User: The target is arylsulfotransferase (ASST) from Chitinophaga.

Target sequence: MSQQIVQEHWKNKELLGYDSILLGSGEVIIMSGYSVTDGTEKSYFINAICDTTVESIEKYNDDPWTEIELHPQHIKLENGDTIYCGEGGMGNEGFVALEDKNGNLKWAFFSTQSNPFVGIDLMNDTIRAHSTYERYYDINLLSPENIKISNIR

Starting minibinder: MSLYDLLYELAEGVVDGRLTVAEFLARVEERRGEFTLEELHDLLQEVFEEIKSRAPPSAIKRIKNAQVQVTSAAEAEFGGFRSRYLNQ

This is the structural model for those sequences.
Amino acid sequence: MSQQIVQEHWKNKELLGYDSILLGSGEVIIMSGYSVTDGTEKSYFINAICDTTVESIEKYNDDPWTEIELHPQHIKLENGDTIYCGEGGMGNEGFVALEDKNGNLKWAFFSTQSNPFVGIDLMNDTIRAHSTYERYYDINLLSPENIKISNIR
Amino acid sequence: MSLYDLLYELAEGVVDGRLTVAEFLARVEERRGEFTLEELHDLLQEVFEEIKSRAPPSAIKRIKNAQVQVTSAAEAEFGGFRSRYLNQ
């Protein structure tokens, strides 16, 4: 049931509109972003803070789904998976998603703080997404909750 | 201060980035004996509705995001399932 809900929304170009990783199963990893200032240098972080489900989110939150827009650039992997990136409904939102060869979502990272993602590269098991905030989000392909953020200097 | 007033102050801290979710939970834990999980959830719903009612439209999505973070983490922490992601 939760898996069917996720896949129907993905088909309609919708994701959960929160800092999170949505899994195709209906499991959700809640993410939280913060920054640390050391002198004049500011570093950005985003970490997993708990697990939940689409069912729980829908129970306690009205209208949690948001429309997305896919960036034209995407990466097709040898196994038939496709990496997409793009933007949410607000100008400060972005996403990176992995779709399987059958068009089902494997996972999607959504950020309310990244701005749109307008470019992606794949370096071994690391997806490097380029946000319009001039930041790289380096996302582990197999464990997408492992995200490193760096400034483009 | 009342539990509601405390939760309101802490929730604003999370919304404004002055408080982490872990810090939120630690402060709420200090008053664990004053609520059930259902009561906490109801109070947090009331708190976040009030914060949203006072916020400009441009802030609503940020407040909704903080609400999901706080309520999901509280359910995990106080519902008897510790999250492996929160440092303790």

All structures and outcomes here come from a model's predictions, with nothing measured in a lab.

What does Q67M+A73S do to the binder?

Advisor: The mutant is about as likely to bind, by the model, so the starting design remains the current lead. Q67 grazes target N61, and methionine also brushes Y60. Binder position 73 stays peripheral, while the binder's S83 loses its hydrogen bond to the target's I49 backbone.

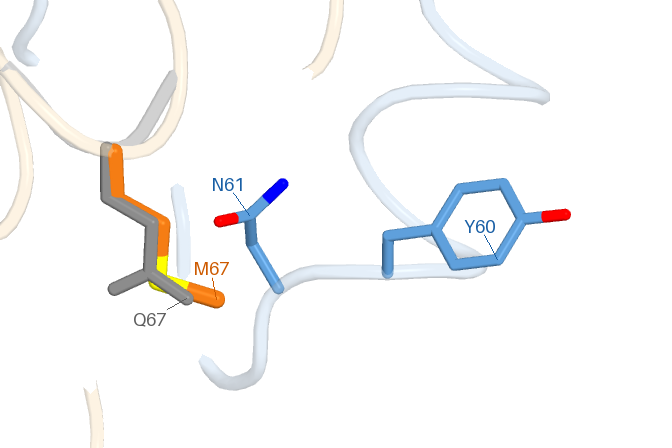
Q67M beside target Y60 and N61, with the old side chain gray, the new one orange and target residues blue. Throughout, dashed lines are the polar contacts of just the one model drawn; some don't hold up in repeat predictions, and the text doesn't count them.

User: What about Q45K+S72T?

Advisor: It is a poorer predicted binder and is dropped. Threonine rests against target I30, C50 and T52, which serine only skims, but lysine loses Q45's light touch on target Y60. Either substitution could be responsible.

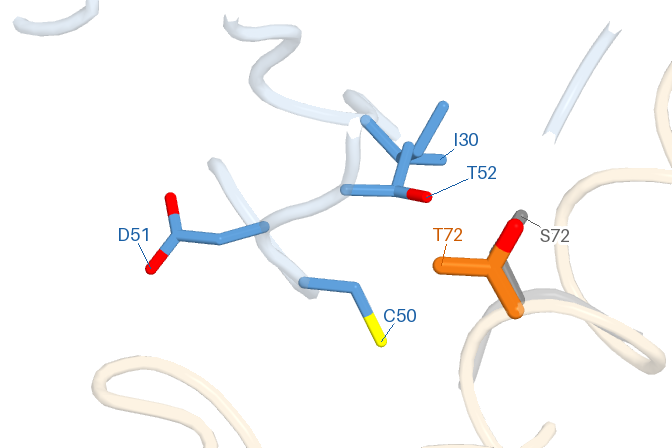
S72T with target I30, C50, D51 and T52.

User: And K64L+Y85H?

Advisor: The score is about level, so neither is kept. Leucine, like lysine, just reaches target Y18. The smaller histidine retains target A48 and I49 and adds a backbone hydrogen bond with I49, perhaps offsetting the loss of tyrosine's packing against I29, C50 and D51.

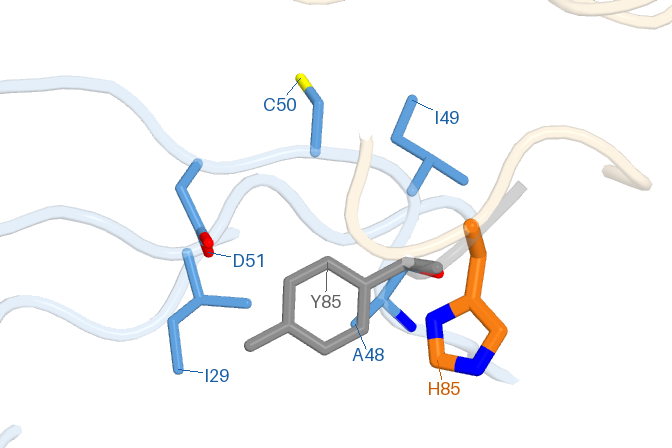
Y85H with target I29 and A48 through D51.

User: How does A73V+S83F fare?

Advisor: By the model, it is less likely to bind, and it is set aside. Valine fits against target I49 and C50 more fully than alanine, but phenylalanine forfeits serine's hydrogen bond to the I49 backbone. Binder Y85 also loses target I29 and A48, so the added bulk may unsettle the binder's terminal loop.

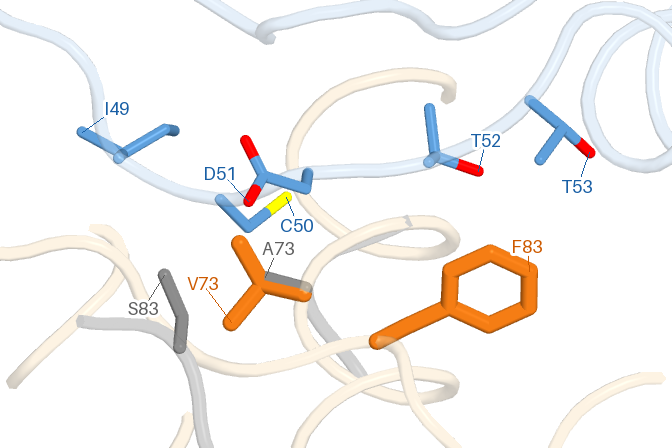
A73V+S83F near target I49 through T53, with the old binder laid onto the new pose.

User: What happens with K64M+V68T?

Advisor: This mutant is inferior by the score and is discarded. Methionine settles against target Y18, while threonine keeps valine's Y18 contact and hydrogen-bonds to target N61. These gains don't explain the decline, though burying a polar hydroxyl may carry a cost.

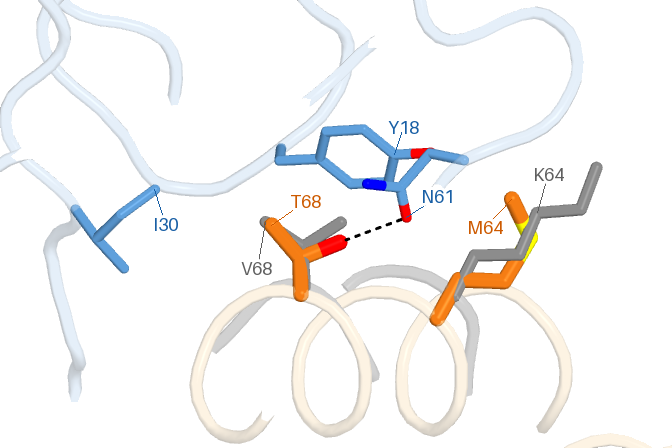
K64M+V68T with target Y18, I30 and N61.

User: And K61M+E77R?

Advisor: It is a better predicted binder and becomes the current lead. Methionine trades lysine's contact with target G17 and salt bridge to E93 for packing against T112. Binder N65 shifts a hydrogen bond from target D19 to T112, and binder V68 gains target N61. Position 77 has no lasting target contact before or after, but neither substitution can be credited alone.

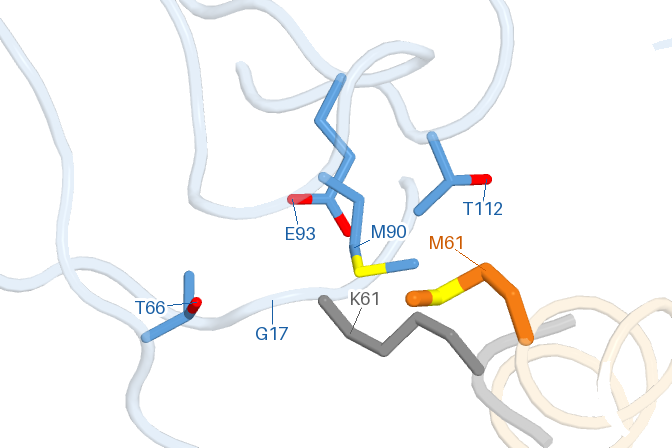
K61M with target G17, E93 and T112.

User: What does Q45P+M61K do?

Advisor: The mutant is less likely to bind, by the model, so the current lead stands. Lysine recovers the salt bridge to target E93 and lies against M90 instead of T112. Proline loses glutamine's faint contacts with target Y60 and D62, and binder V68 leaves target I57. Proline can distort a helix, but its effect isn't isolated here.

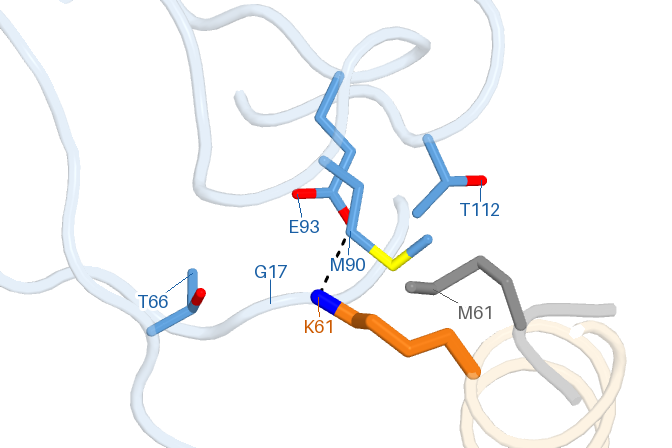
M61K with target M90, E93 and T112.

User: How about V68W+S83M?

Advisor: It is a far poorer predicted binder and is rejected. In the current lead, V68 nestles among target Y18, I57 and N61, while binder S83 meets target C50 and hydrogen-bonds to the D51 backbone. The model cannot place the mutant reliably, so its contacts are unknown. Tryptophan is plausibly too large for valine's niche.

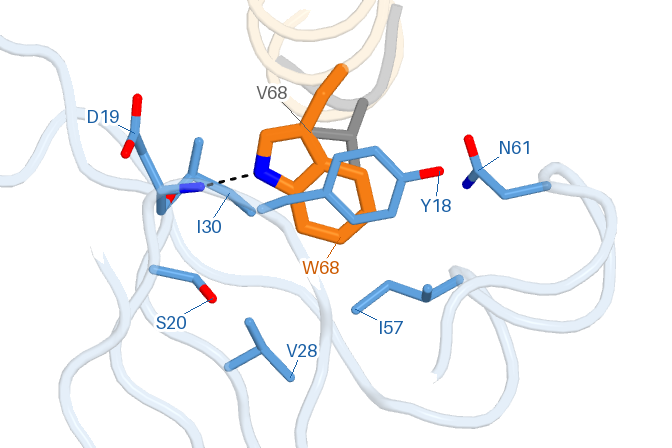
V68W with target Y18, I30, I57 and N61.

User: And E75F+L86E?

Advisor: By the score it is far inferior, and neither substitution stays. E75 skims target S56 and Y60, and binder L86 rests on target C50, but neither replacement holds a contact. The binder shifts, losing interactions with target T112 and I57. Putting a charge where leucine makes a nonpolar contact may contribute.

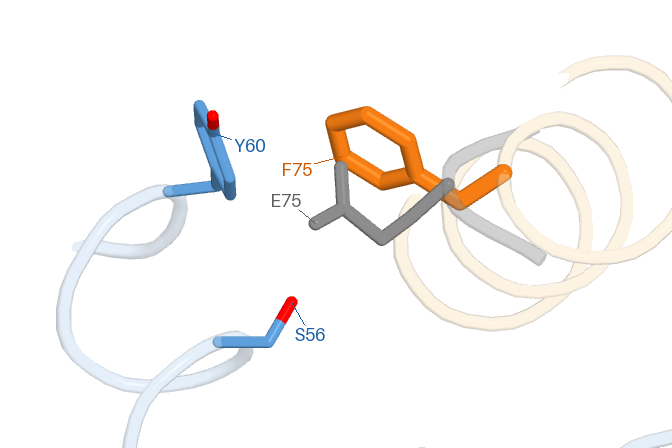
E75F with target S56 and Y60.

User: What comes of H41M+M61K?

Advisor: This mutant is more likely to bind, by the model, and takes over as the current lead. Methionine packs against target Y60 as histidine does, and Y60 now also meets binder Q45 and accepts a hydrogen bond to its backbone from binder Q67. Lysine again exchanges target T112 for M90 and E93. Since M61K also appears in a losing pair with Q45P, the accompanying substitution seems to matter.

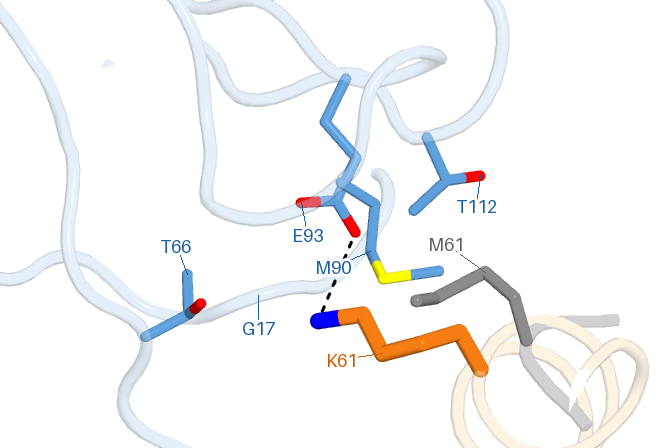
M61K amid target G17, T66, M90, E93 and T112.

User: What about T71V+A73S?

Advisor: It is a comparable predicted binder, leaving the current lead in place. Valine sits against target Y60 more fully than threonine, while serine only brushes target I49 and C50. Binder Q67 and S83 lose hydrogen bonds to target Y60 and D51, respectively, possibly cancelling any gain.

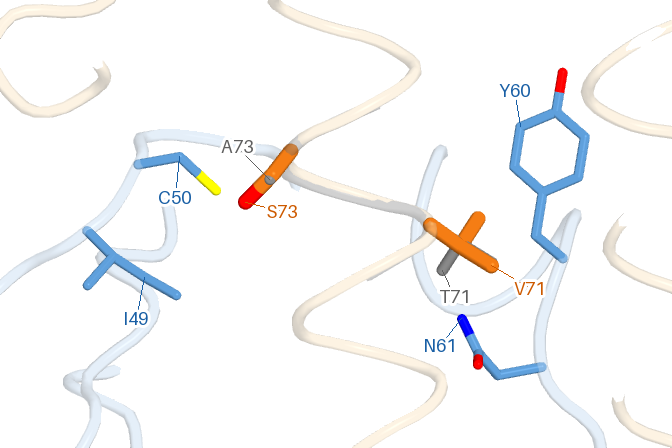
T71V+A73S with target I49, C50, Y60 and N61.

User: And Q45L+Q69R?

Advisor: The score hardly moves, so neither is adopted. Leucine preserves the contact with target Y60, which binder T71 now joins. Arginine keeps glutamine's packing against target I30 and I49, presumably through its aliphatic stem, but lacks the hydrogen bond to the M31 backbone.

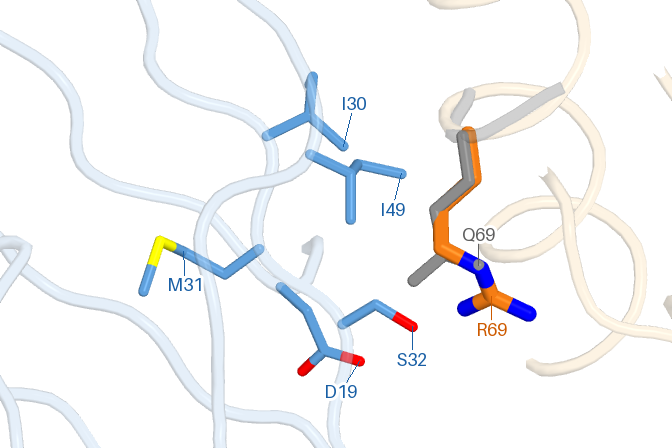
Q69R with target I30, M31 and I49.

User: How does Q45P+N87P do?

Advisor: It is superior by the score and becomes the current lead. P45 maintains glutamine's packing against target Y60, and binder T71 closes in on that residue too. Loop position 87 has no stable target contact either way, though proline might stiffen the binder's tail. P45 reaches Y60 here, unlike in Q45P+M61K, perhaps helped by binder M41, but the two prolines' effects can't be separated.

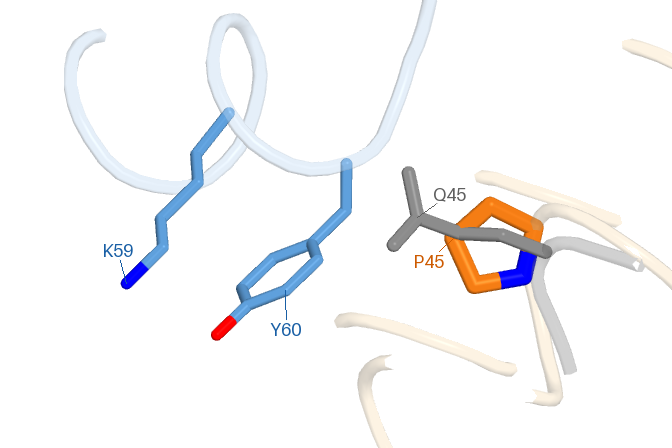
Q45P with target K59 and Y60.

User: What does K61H+F81Y change?

Advisor: By the model, it is about equally likely to bind, and it is not retained. Histidine keeps target M90 but gives up the E93 salt bridge, and tyrosine loses phenylalanine's contact with target D51. The contacts don't explain why this costs so little.

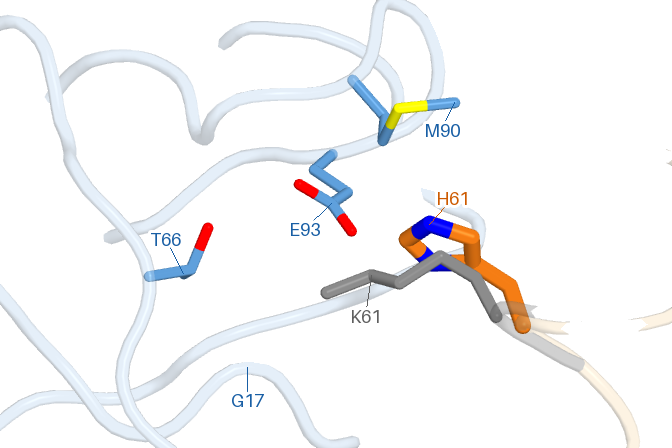
K61H with target M90 and E93.

User: And K61R+F81Q?

Advisor: It is a similar predicted binder, so the current lead holds. Arginine preserves lysine's interactions with target M90 and E93 and adds a hydrogen bond to T66. Glutamine only grazes target D51, while binder Y85 gains a hydrogen bond to D51 and loses target I29. These changes may balance out.

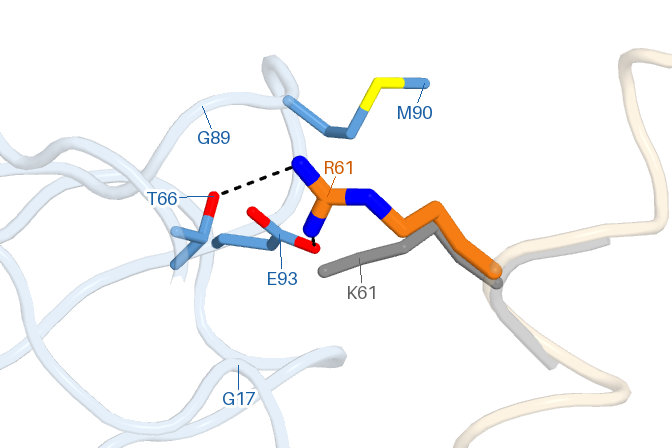
K61R with target T66, M90 and E93.

User: Which design is best overall?

Advisor: The one carrying H41M+Q45P+E77R+N87P, with K61 restored. It is a far better predicted binder than the start, and its interface is confidently modelled.

Final sequence: MSLYDLLYELAEGVVDGRLTVAEFLARVEERRGEFTLEELMDLLPEVFEEIKSRAPPSAIKRIKNAQVQVTSAAEARFGGFRSRYLPQ

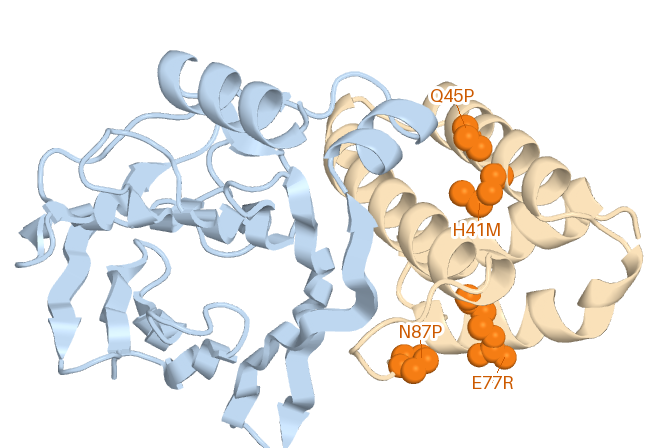
The final complex, with the target pale blue, the binder pale orange and side chains that differ from the start as orange spheres.

User: What does this target want from a binder?

Advisor: The predictions favor an interface built around the binder's fourth helix. Compact, nonpolar V68 fits among target Y18, I57 and N61. Around it, polar side chains supply hydrogen bonds: binder N65 to target D19, Q67 to the target's Y60 backbone, Q69 to its M31 backbone and E75 to its S56. Binder position 61 suits a long, positive side chain near target M90 and E93, although that salt bridge appears dispensable, as does Q69's hydrogen bond.

They also favor surrounding target Y60 with packing surface, here from binder M41, P45 and T71. Along the target's A48 to D51 strand, binder V21 and the aromatic F81 and Y85 provide cover, with some tolerance at both aromatic positions.

The warnings are tentative because substitutions come in pairs. The predictions most strongly disfavor great bulk at binder position 68 with loss of S83, and an aromatic at 75 with a charge at 86. Pairs placing threonine at 68 or 72, or phenylalanine at 83, also do worse despite gaining some contacts.